# Side-chain swaps in a minibinder against a bacterial cupin domain

The target, a bacterial phosphomannose isomerase type II C-terminal cupin domain: MVHDQRVENEHDERPWGSYTVLDDAPDHKVKRIEVLPGKRLSYQRHARRAEHWFVVSGTAEVTLDGDVVVLRPGEAIDIAQGAAHRVANPGEALLVFVEVQHGEYFGEDDIERLDDDYGRA

The starting binder, 76 residues long: GSDDDFFARLLRMSPEELRRLLPEEVRFARENPGAISPVFVAFMFAVILASPKYSPAEEKEFLAFHRELKEILRRQ

Structure prediction before any mutation:
């Protein structure tokens, strides 16, 4: 990736993996998210945005308002504004998916965490 | 939806298929102002570049189309 990596893509490493911001605009944000084998993100919801998740490689176990669905490469899920959601990687390979955020506000203070595994790294 | 089918297909495209697709996307965007959104372009290239199957030379080739699409959208 020649252009976007030179343009200061926001990248953050976390105990569960990492994310890279690929596009950031007033009405959308696009991230590549990588989840290590056996790890999961917090169970959370957002009041001011909706999300679309598209799996590129690996396997995603998605919990959405208590319902569990498994996504494979090329499969996607819509996360409505206000819906409680979490992604987990149940497999042995790295999970890579693209997240598109849509709405008017994408700040971190719009994250309501309902369950969080990470008090250690 | 139909956009999900497109991105699933996009994920599996060979370099030759992308070489046919990308010029058509550029032409469509140029001829149809407003028809392609910035988020669609961002998502399309996020999928293309997340795939491990393209060489660095092929990625550079495809990124030239990304730049062209962004320029077209900037002018609209």
């Amino acid at each position: 990736m020649v252009h976007d990596q030179r343009v200061e893509n926001e990248h953050d490493e976390r105990p569960w993996g990492s994310y890279t911001v690929l596009d950031d605009a007033p009405d959308h944000k696009v991230k590549r998210i990588e989840v290590l084998p056996g790890k999961r993100l917090s169970y959370q919801r957002h009041a001011r945005r909706a999300e679309h998740w598209f799996v590129v490689s690996g396997t995603a176990e998605v919990t959405l308002d208590g319902d569990v669905v498994v996504l494979r490469p090329g499969e996607a899920i819509d996360i409505a504004q206000g819906a409680a959601h979490r992604v987990a990687n149940p497999g042995e390979a790295l999970l890579v998916f693209v997240e598109v955020q849509h709405g008017e506000y994408f700040g971190e203070d719009d994250i309501e965490r309902l369950d969080d595994d990470y008090g250690r790294a | 939806g139909s956009d999900d089918d497109f991105f699933a297909r996009l994920l599996r495209m060979s370099p030759e298929e992308l070489r046919r697709l990308l010029p058509e996307e550029v032409r469509f965007a140029r001829e149809n102002p407003g028809a392609i959104s910035p988020v669609f372009v961002a998502f399309m290239f996020a999928v293309i570049l997340a795939s491990p199957k393209y060489s660095p030379a092929e990625e550079k080739e495809f990124l030239a189309f990304h730049r062209e699409l962004k320029e077209i959208l900037r002018r609209q």

The site lay mainly on the target's strands, where hydrophobic Phe54, Val56, Val98 and Val100 were accompanied by polar Asp23, His28, Arg32 and His52. The binder met it chiefly through helices 1 and 3. All structures and outcomes here were computed, and none was tested experimentally. Each variant was compared with the reference, the best design up to that point.

1. The binder with aspartate 4 to histidine and phenylalanine 43 to isoleucine was predicted to be a far weaker hit than the starting reference. In helix 1, His4 traded a hydrogen bond to target His52 for packing against His52 and Ala76. In helix 3, Ile43 kept target His52 and Val100 but lost Phe54 and Val98. Either swap could have been responsible.

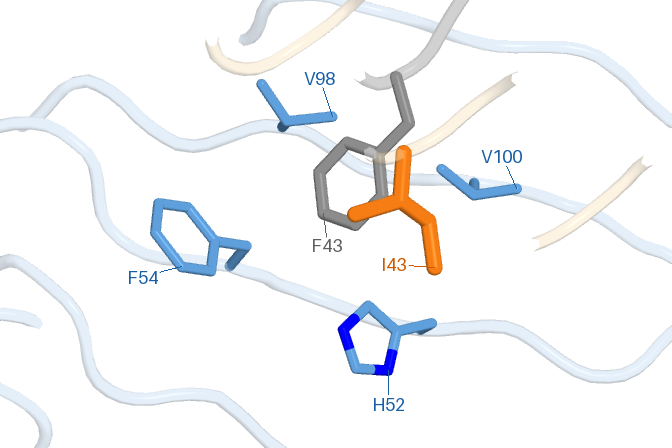
Phenylalanine 43 to isoleucine near target His52, Phe54, Val98 and Val100, with the old side chain gray, the new one orange and target residues blue. Dashes in these pictures mark polar contacts in a single prediction; a bond that most other predictions lack is treated as absent in the text.

2. With valine 47 to alanine and leucine 49 to isoleucine, both in helix 3, predicted binding suffered greatly. Val47 had rested against target Phe54, whereas Ala47 only grazed Val56 and Val98, and Ile49 merely brushed Arg32. Losing hydrophobic cover on the Phe54 ring was a plausible cause, though it was not isolated.

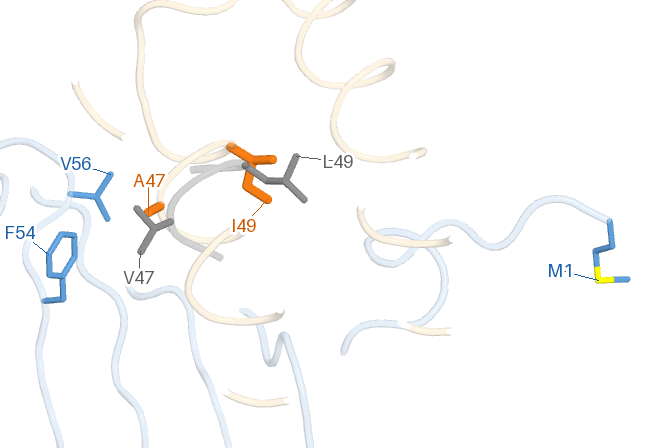
Valine 47 to alanine and leucine 49 to isoleucine, with target Phe54 and Val56.

3. Glutamate 59 to serine and leucine 63 to tryptophan, in helix 4, gave poorer predicted binding. Position 59 had no lasting target contact either way. The large Trp63 ring settled against target His3, which Leu63 had only skimmed, but binder Arg67 lost that same partner, so one contact seemed simply to replace another.

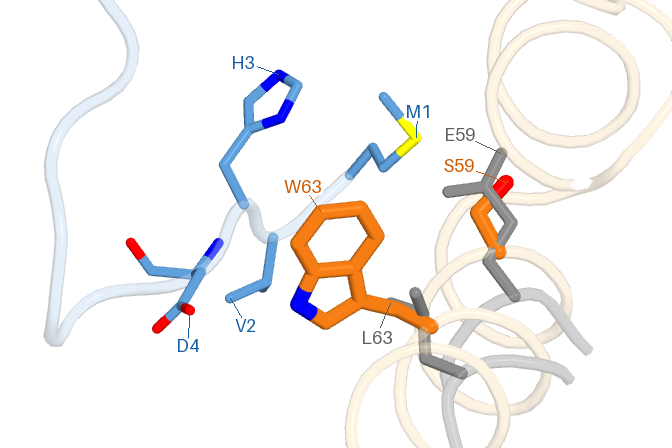
Leucine 63 to tryptophan and glutamate 59 to serine, with target Met1, Val2 and His3.

4. Alanine 46 to tyrosine was computed to destabilize binding. Ala46, in helix 3, had sat against target Val98. The tyrosine instead reached Leu22, Val30 and Asp23, hydrogen-bonding to the last. The binder shifted, and its Val39, Ala42 and Arg67 lost their contacts, suggesting that the ring was too large for this position.

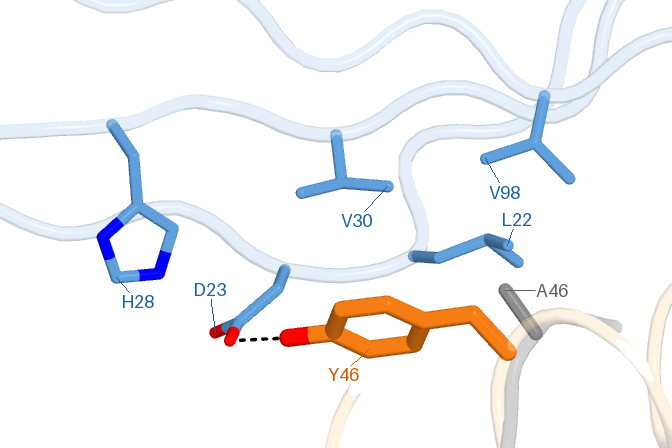
Alanine 46 to tyrosine, with target Leu22, Asp23, Val30 and Val98.

5. The binder with alanine 50 to aspartate was a predicted hit comparable to the reference. Asp50, in helix 3, stayed against target Val56 and added a salt bridge to Arg32. However, the binder moved: its Val39 gained contacts while Ala42, Ala46 and Arg67 lost theirs. Gains and losses may have cancelled.

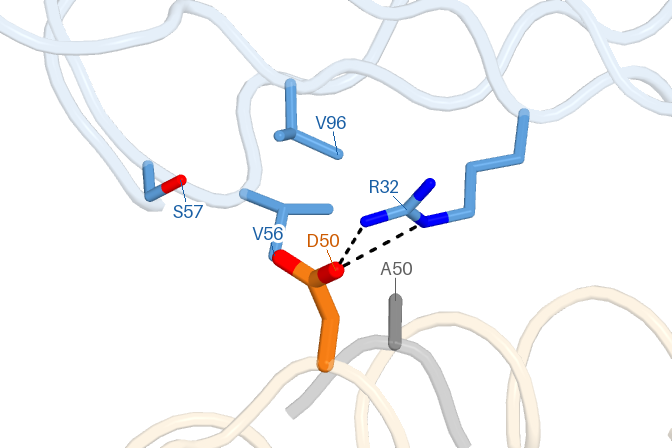
Alanine 50 to aspartate, with target Arg32, Val56 and Val96.

6. With phenylalanine 43 to alanine and alanine 50 to threonine, predicted binding improved, and this variant became the reference. Ala43 gave up the ring's broad packing and only brushed target Val100. Thr50 extended its position's reach from target Val56 to Arg32 and Val96, a mixed patch that should suit a side chain with both methyl and hydroxyl groups. Neither swap could be credited alone, but the aromatic ring was evidently dispensable in this pairing.

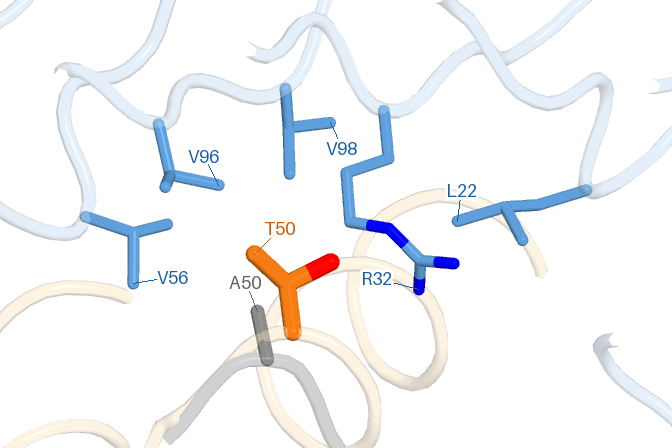
Alanine 50 to threonine, with target Arg32, Val56 and Val96.

7. Glutamate 59 to methionine and arginine 67 to glutamine gave much poorer predicted binding. Neither helix 4 position held a persistent target contact in the reference or the variant. Two charges were removed, but the interface offered no explanation for the drop.

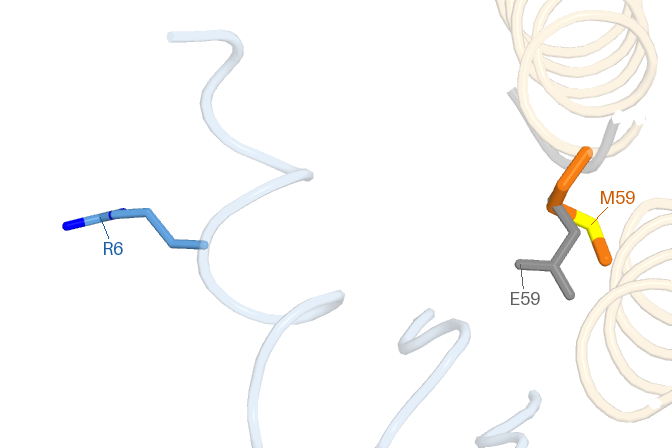
Glutamate 59 to methionine, with target Arg6.

8. Valine 39 to isoleucine was computed to stabilize binding and was carried into the reference. Both side chains lay against target His28 from helix 3. With the partner unchanged, the extra carbon probably gave a closer fit to the histidine ring.

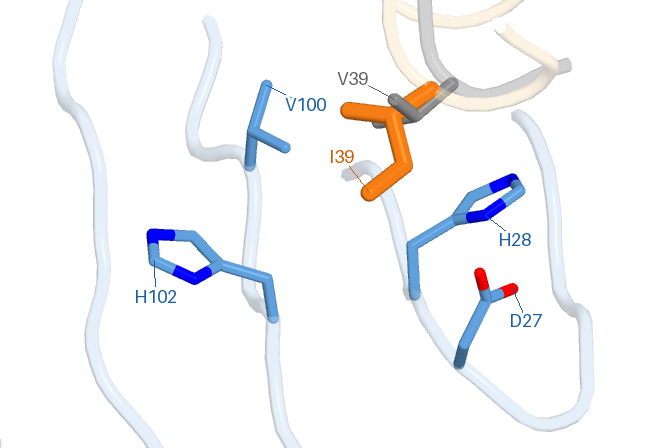
Valine 39 to isoleucine, with target Asp27, His28, Val100 and His102.

9. The binder with leucine 10 to isoleucine and leucine 21 to glutamate was predicted to be a stronger hit, and both swaps were kept. These positions, in helices 1 and 2, made no regular target contact before or after. Binder Asp4 gained packing on target Phe54, so the benefit may have come indirectly from how helix 1 sat.

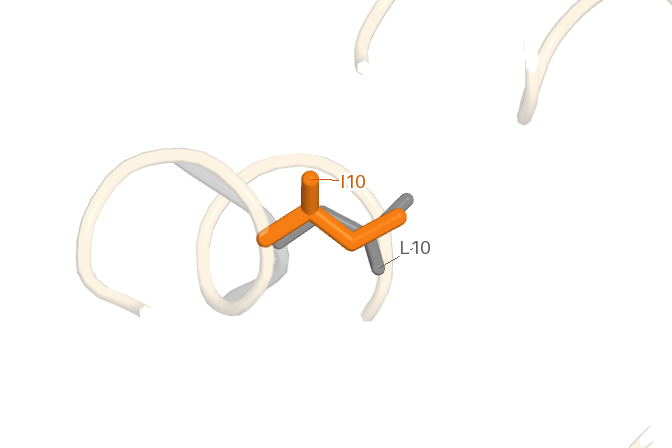
Leucine 10 to isoleucine, with no target residue near enough to draw.

10. With phenylalanine 6 to valine, predicted binding suffered. Neither side chain engaged the target from this helix 1 position, so the contacts left the result unexplained. The ring may have supported the binder's own fold.

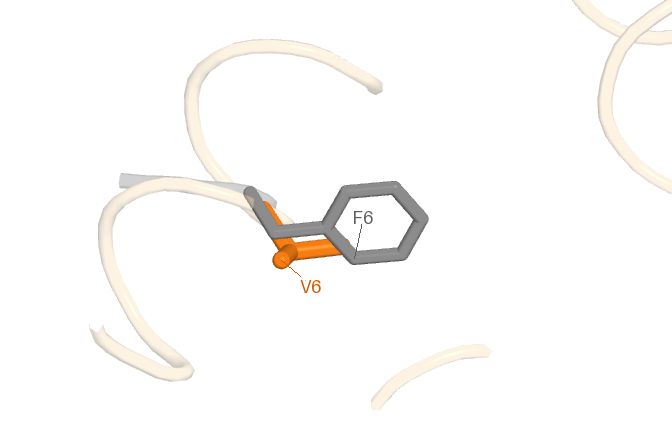
Phenylalanine 6 to valine, with no target residue within range.

11. Leucine 22 to valine, in the binder's helix 2, gave poorer predicted binding. This position also stayed clear of the target, yet the backbone of binder Leu49 lost a hydrogen bond that it made to target Arg32 in the reference. Altered packing inside the binder might have reached the interface.

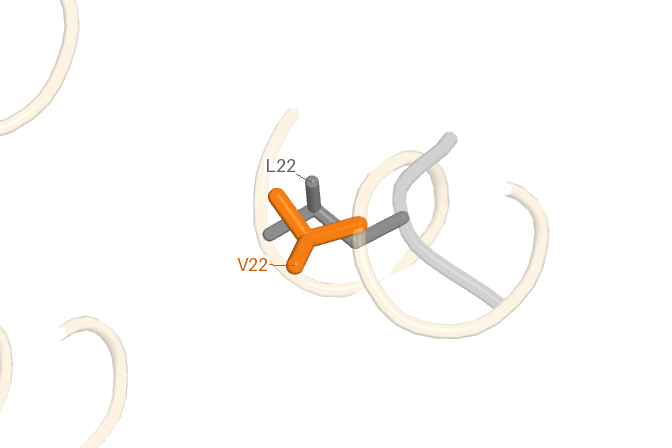
Binder leucine 22 to valine, with no target residue close by.

12. Aspartate 4 to tyrosine, together with isoleucine 39 to proline, was computed to destabilize binding. Tyr4 kept target Ala76 but left His52 and Phe54, hydrogen-bonding to Asp78 instead. Pro39 still touched target His28, while the bond from binder Leu49 to target Arg32 disappeared. The new hydrogen bond apparently did not offset the other changes.

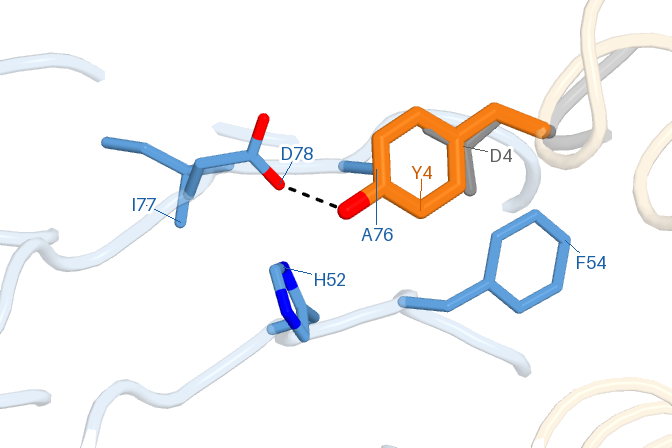
Aspartate 4 to tyrosine, with target His52, Phe54, Ala76 and Asp78.

13. The binder with aspartate 4 to asparagine and isoleucine 39 to alanine was a weaker predicted hit than the reference. Asn4 retained target Ala76 and the hydrogen bond to His52, but lacked the charge and the Phe54 contact. Ala39 offered target His28 less surface, and binder Leu49 again lost its bond. Preserving the His52 hydrogen bond was therefore not enough.

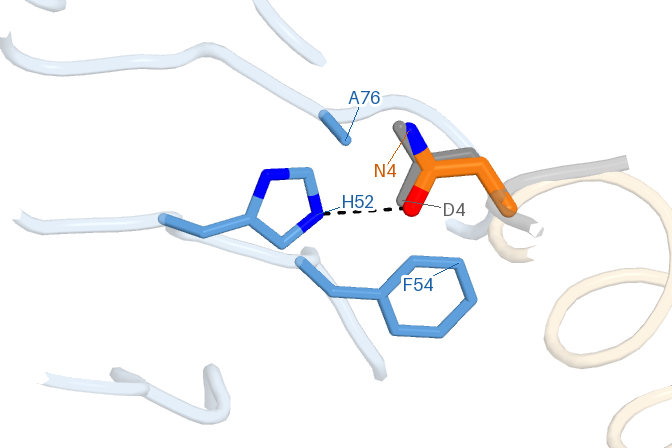
Aspartate 4 to asparagine, with target His52, Phe54 and Ala76.

14. With alanine 64 to glycine and histidine 66 to phenylalanine, predicted binding was essentially unaffected. Both helix 4 positions had stood off the target. Gly64 remained so, and Phe66 only grazed target Asp23, probably too lightly to matter.

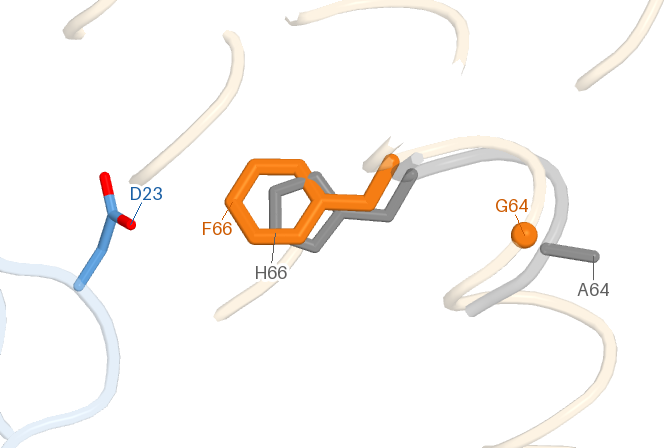
Histidine 66 to phenylalanine and alanine 64 to glycine, with target Asp23.

15. Alanine 8 to arginine and proline 38 to glutamate left predicted binding about the same. In helix 1, Arg8 turned faint contacts with target Phe54 and Gly74 into firm ones and hydrogen-bonded to the Gly74 backbone. In helix 3, Pro38 had skimmed target His28, whereas Glu38 brought a negative charge near Asp27. Repulsion may have cancelled the gain.

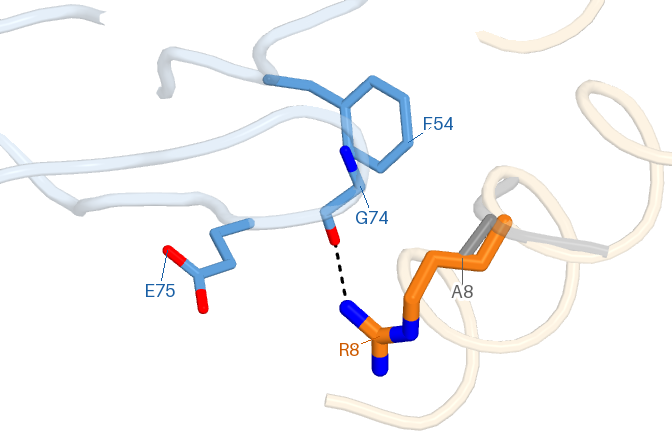
Alanine 8 to arginine, with target Phe54, Gly74 and Glu75.

16. Histidine 66 to phenylalanine, this time alone, was computed to be neutral for binding. The ring now lay against target Asp23, where histidine had made no lasting contact, but a nonpolar ring has little to offer a carboxylate. Comparison with variant 14 suggested that Gly64 had mattered little too.

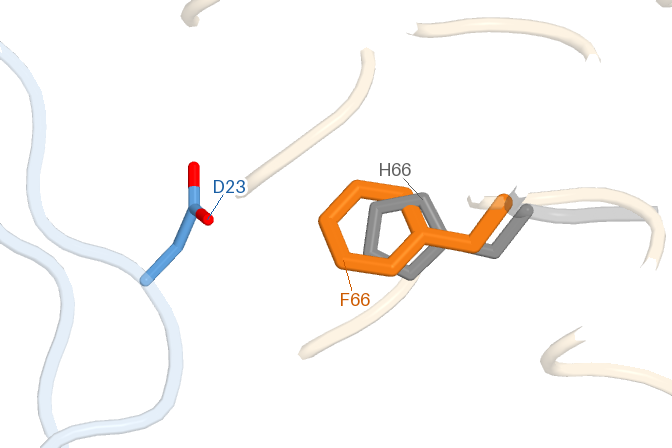
Histidine 66 to phenylalanine, with target Asp23.

17. The binder with alanine 42 to valine was predicted to be a far weaker hit. Ala42, in helix 3, had fitted against target Asp23 and His28. Valine kept Asp23 but exchanged His28 for Val30, and binder Leu49 lost its backbone bond. The branched side chain probably crowded a tight spot.

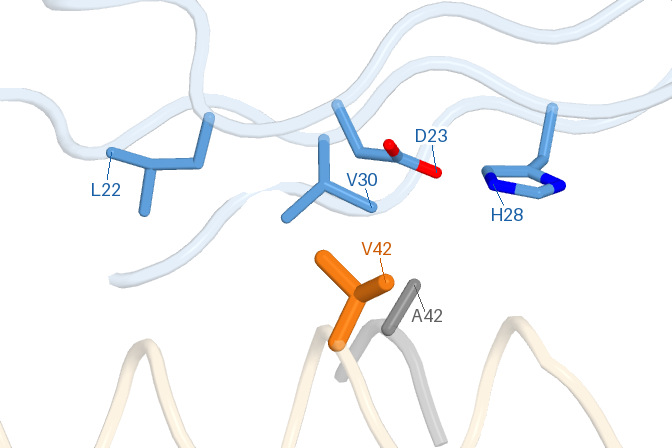
Alanine 42 to valine, with target Asp23, His28 and Val30.

18. With valine 47 to isoleucine and serine 51 to glutamine, predicted binding suffered. Ile47 still met target Phe54, and loop residue 51 still only brushed Val56. Binder Leu11 gained target Pro73, but Asp4 lost Phe54 and Leu49 lost Arg32. Added bulk from either swap may have disturbed the fit.

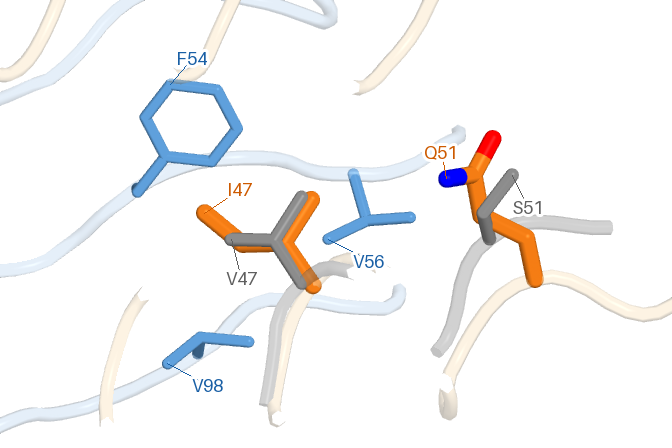
Valine 47 to isoleucine and serine 51 to glutamine, with target Phe54, Val56 and Val98.

The best design overall was variant 9: GSDDDFFARILRMSPEELRRELPEEVRFARENPGAISPIFVAAMFAVILTSPKYSPAEEKEFLAFHRELKEILRRQ

It carried Ile10, Glu21, Ile39, Ala43 and Thr50. Its interface was modelled with confidence, and its predicted binding was far better than that of the starting binder.

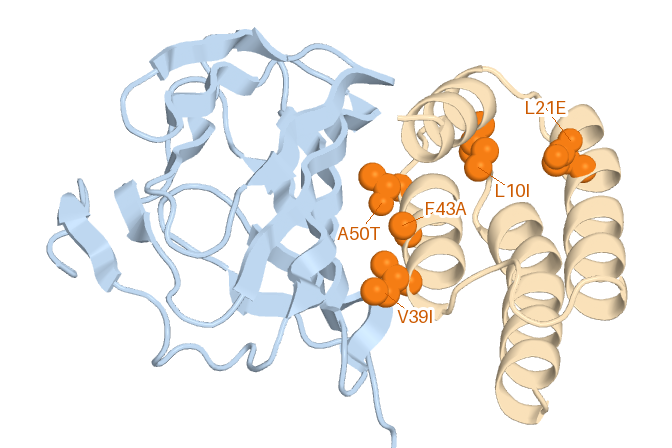
The final complex, with the target pale blue, the binder pale orange and side chains that differ from the start as orange spheres.

For this target, the predictions favored hydrophobic cover on Phe54 from binder Phe7, Leu11 and Val47, with Leu11 also reaching Val56. They favored isoleucine at binder position 39 against target His28, and small alanines at 42 and 46 against target Asp23 and Val98, respectively. Threonine at 50, introduced alongside alanine at 43, spanned target Arg32, Val56 and Val96. Three polar links completed the interface: binder Asp4 to target His52, the binder's Leu49 backbone to target Arg32, and a salt bridge from binder Lys70 to target Asp23.

The predictions argued against extra bulk at binder positions 42 and 46, and against trimming its Phe6 or Leu22, although neither touched the target. Replacing binder Asp4 or Val47 also fared poorly, though always alongside another swap. New contacts were generally not favored when they came at the cost of the existing fit.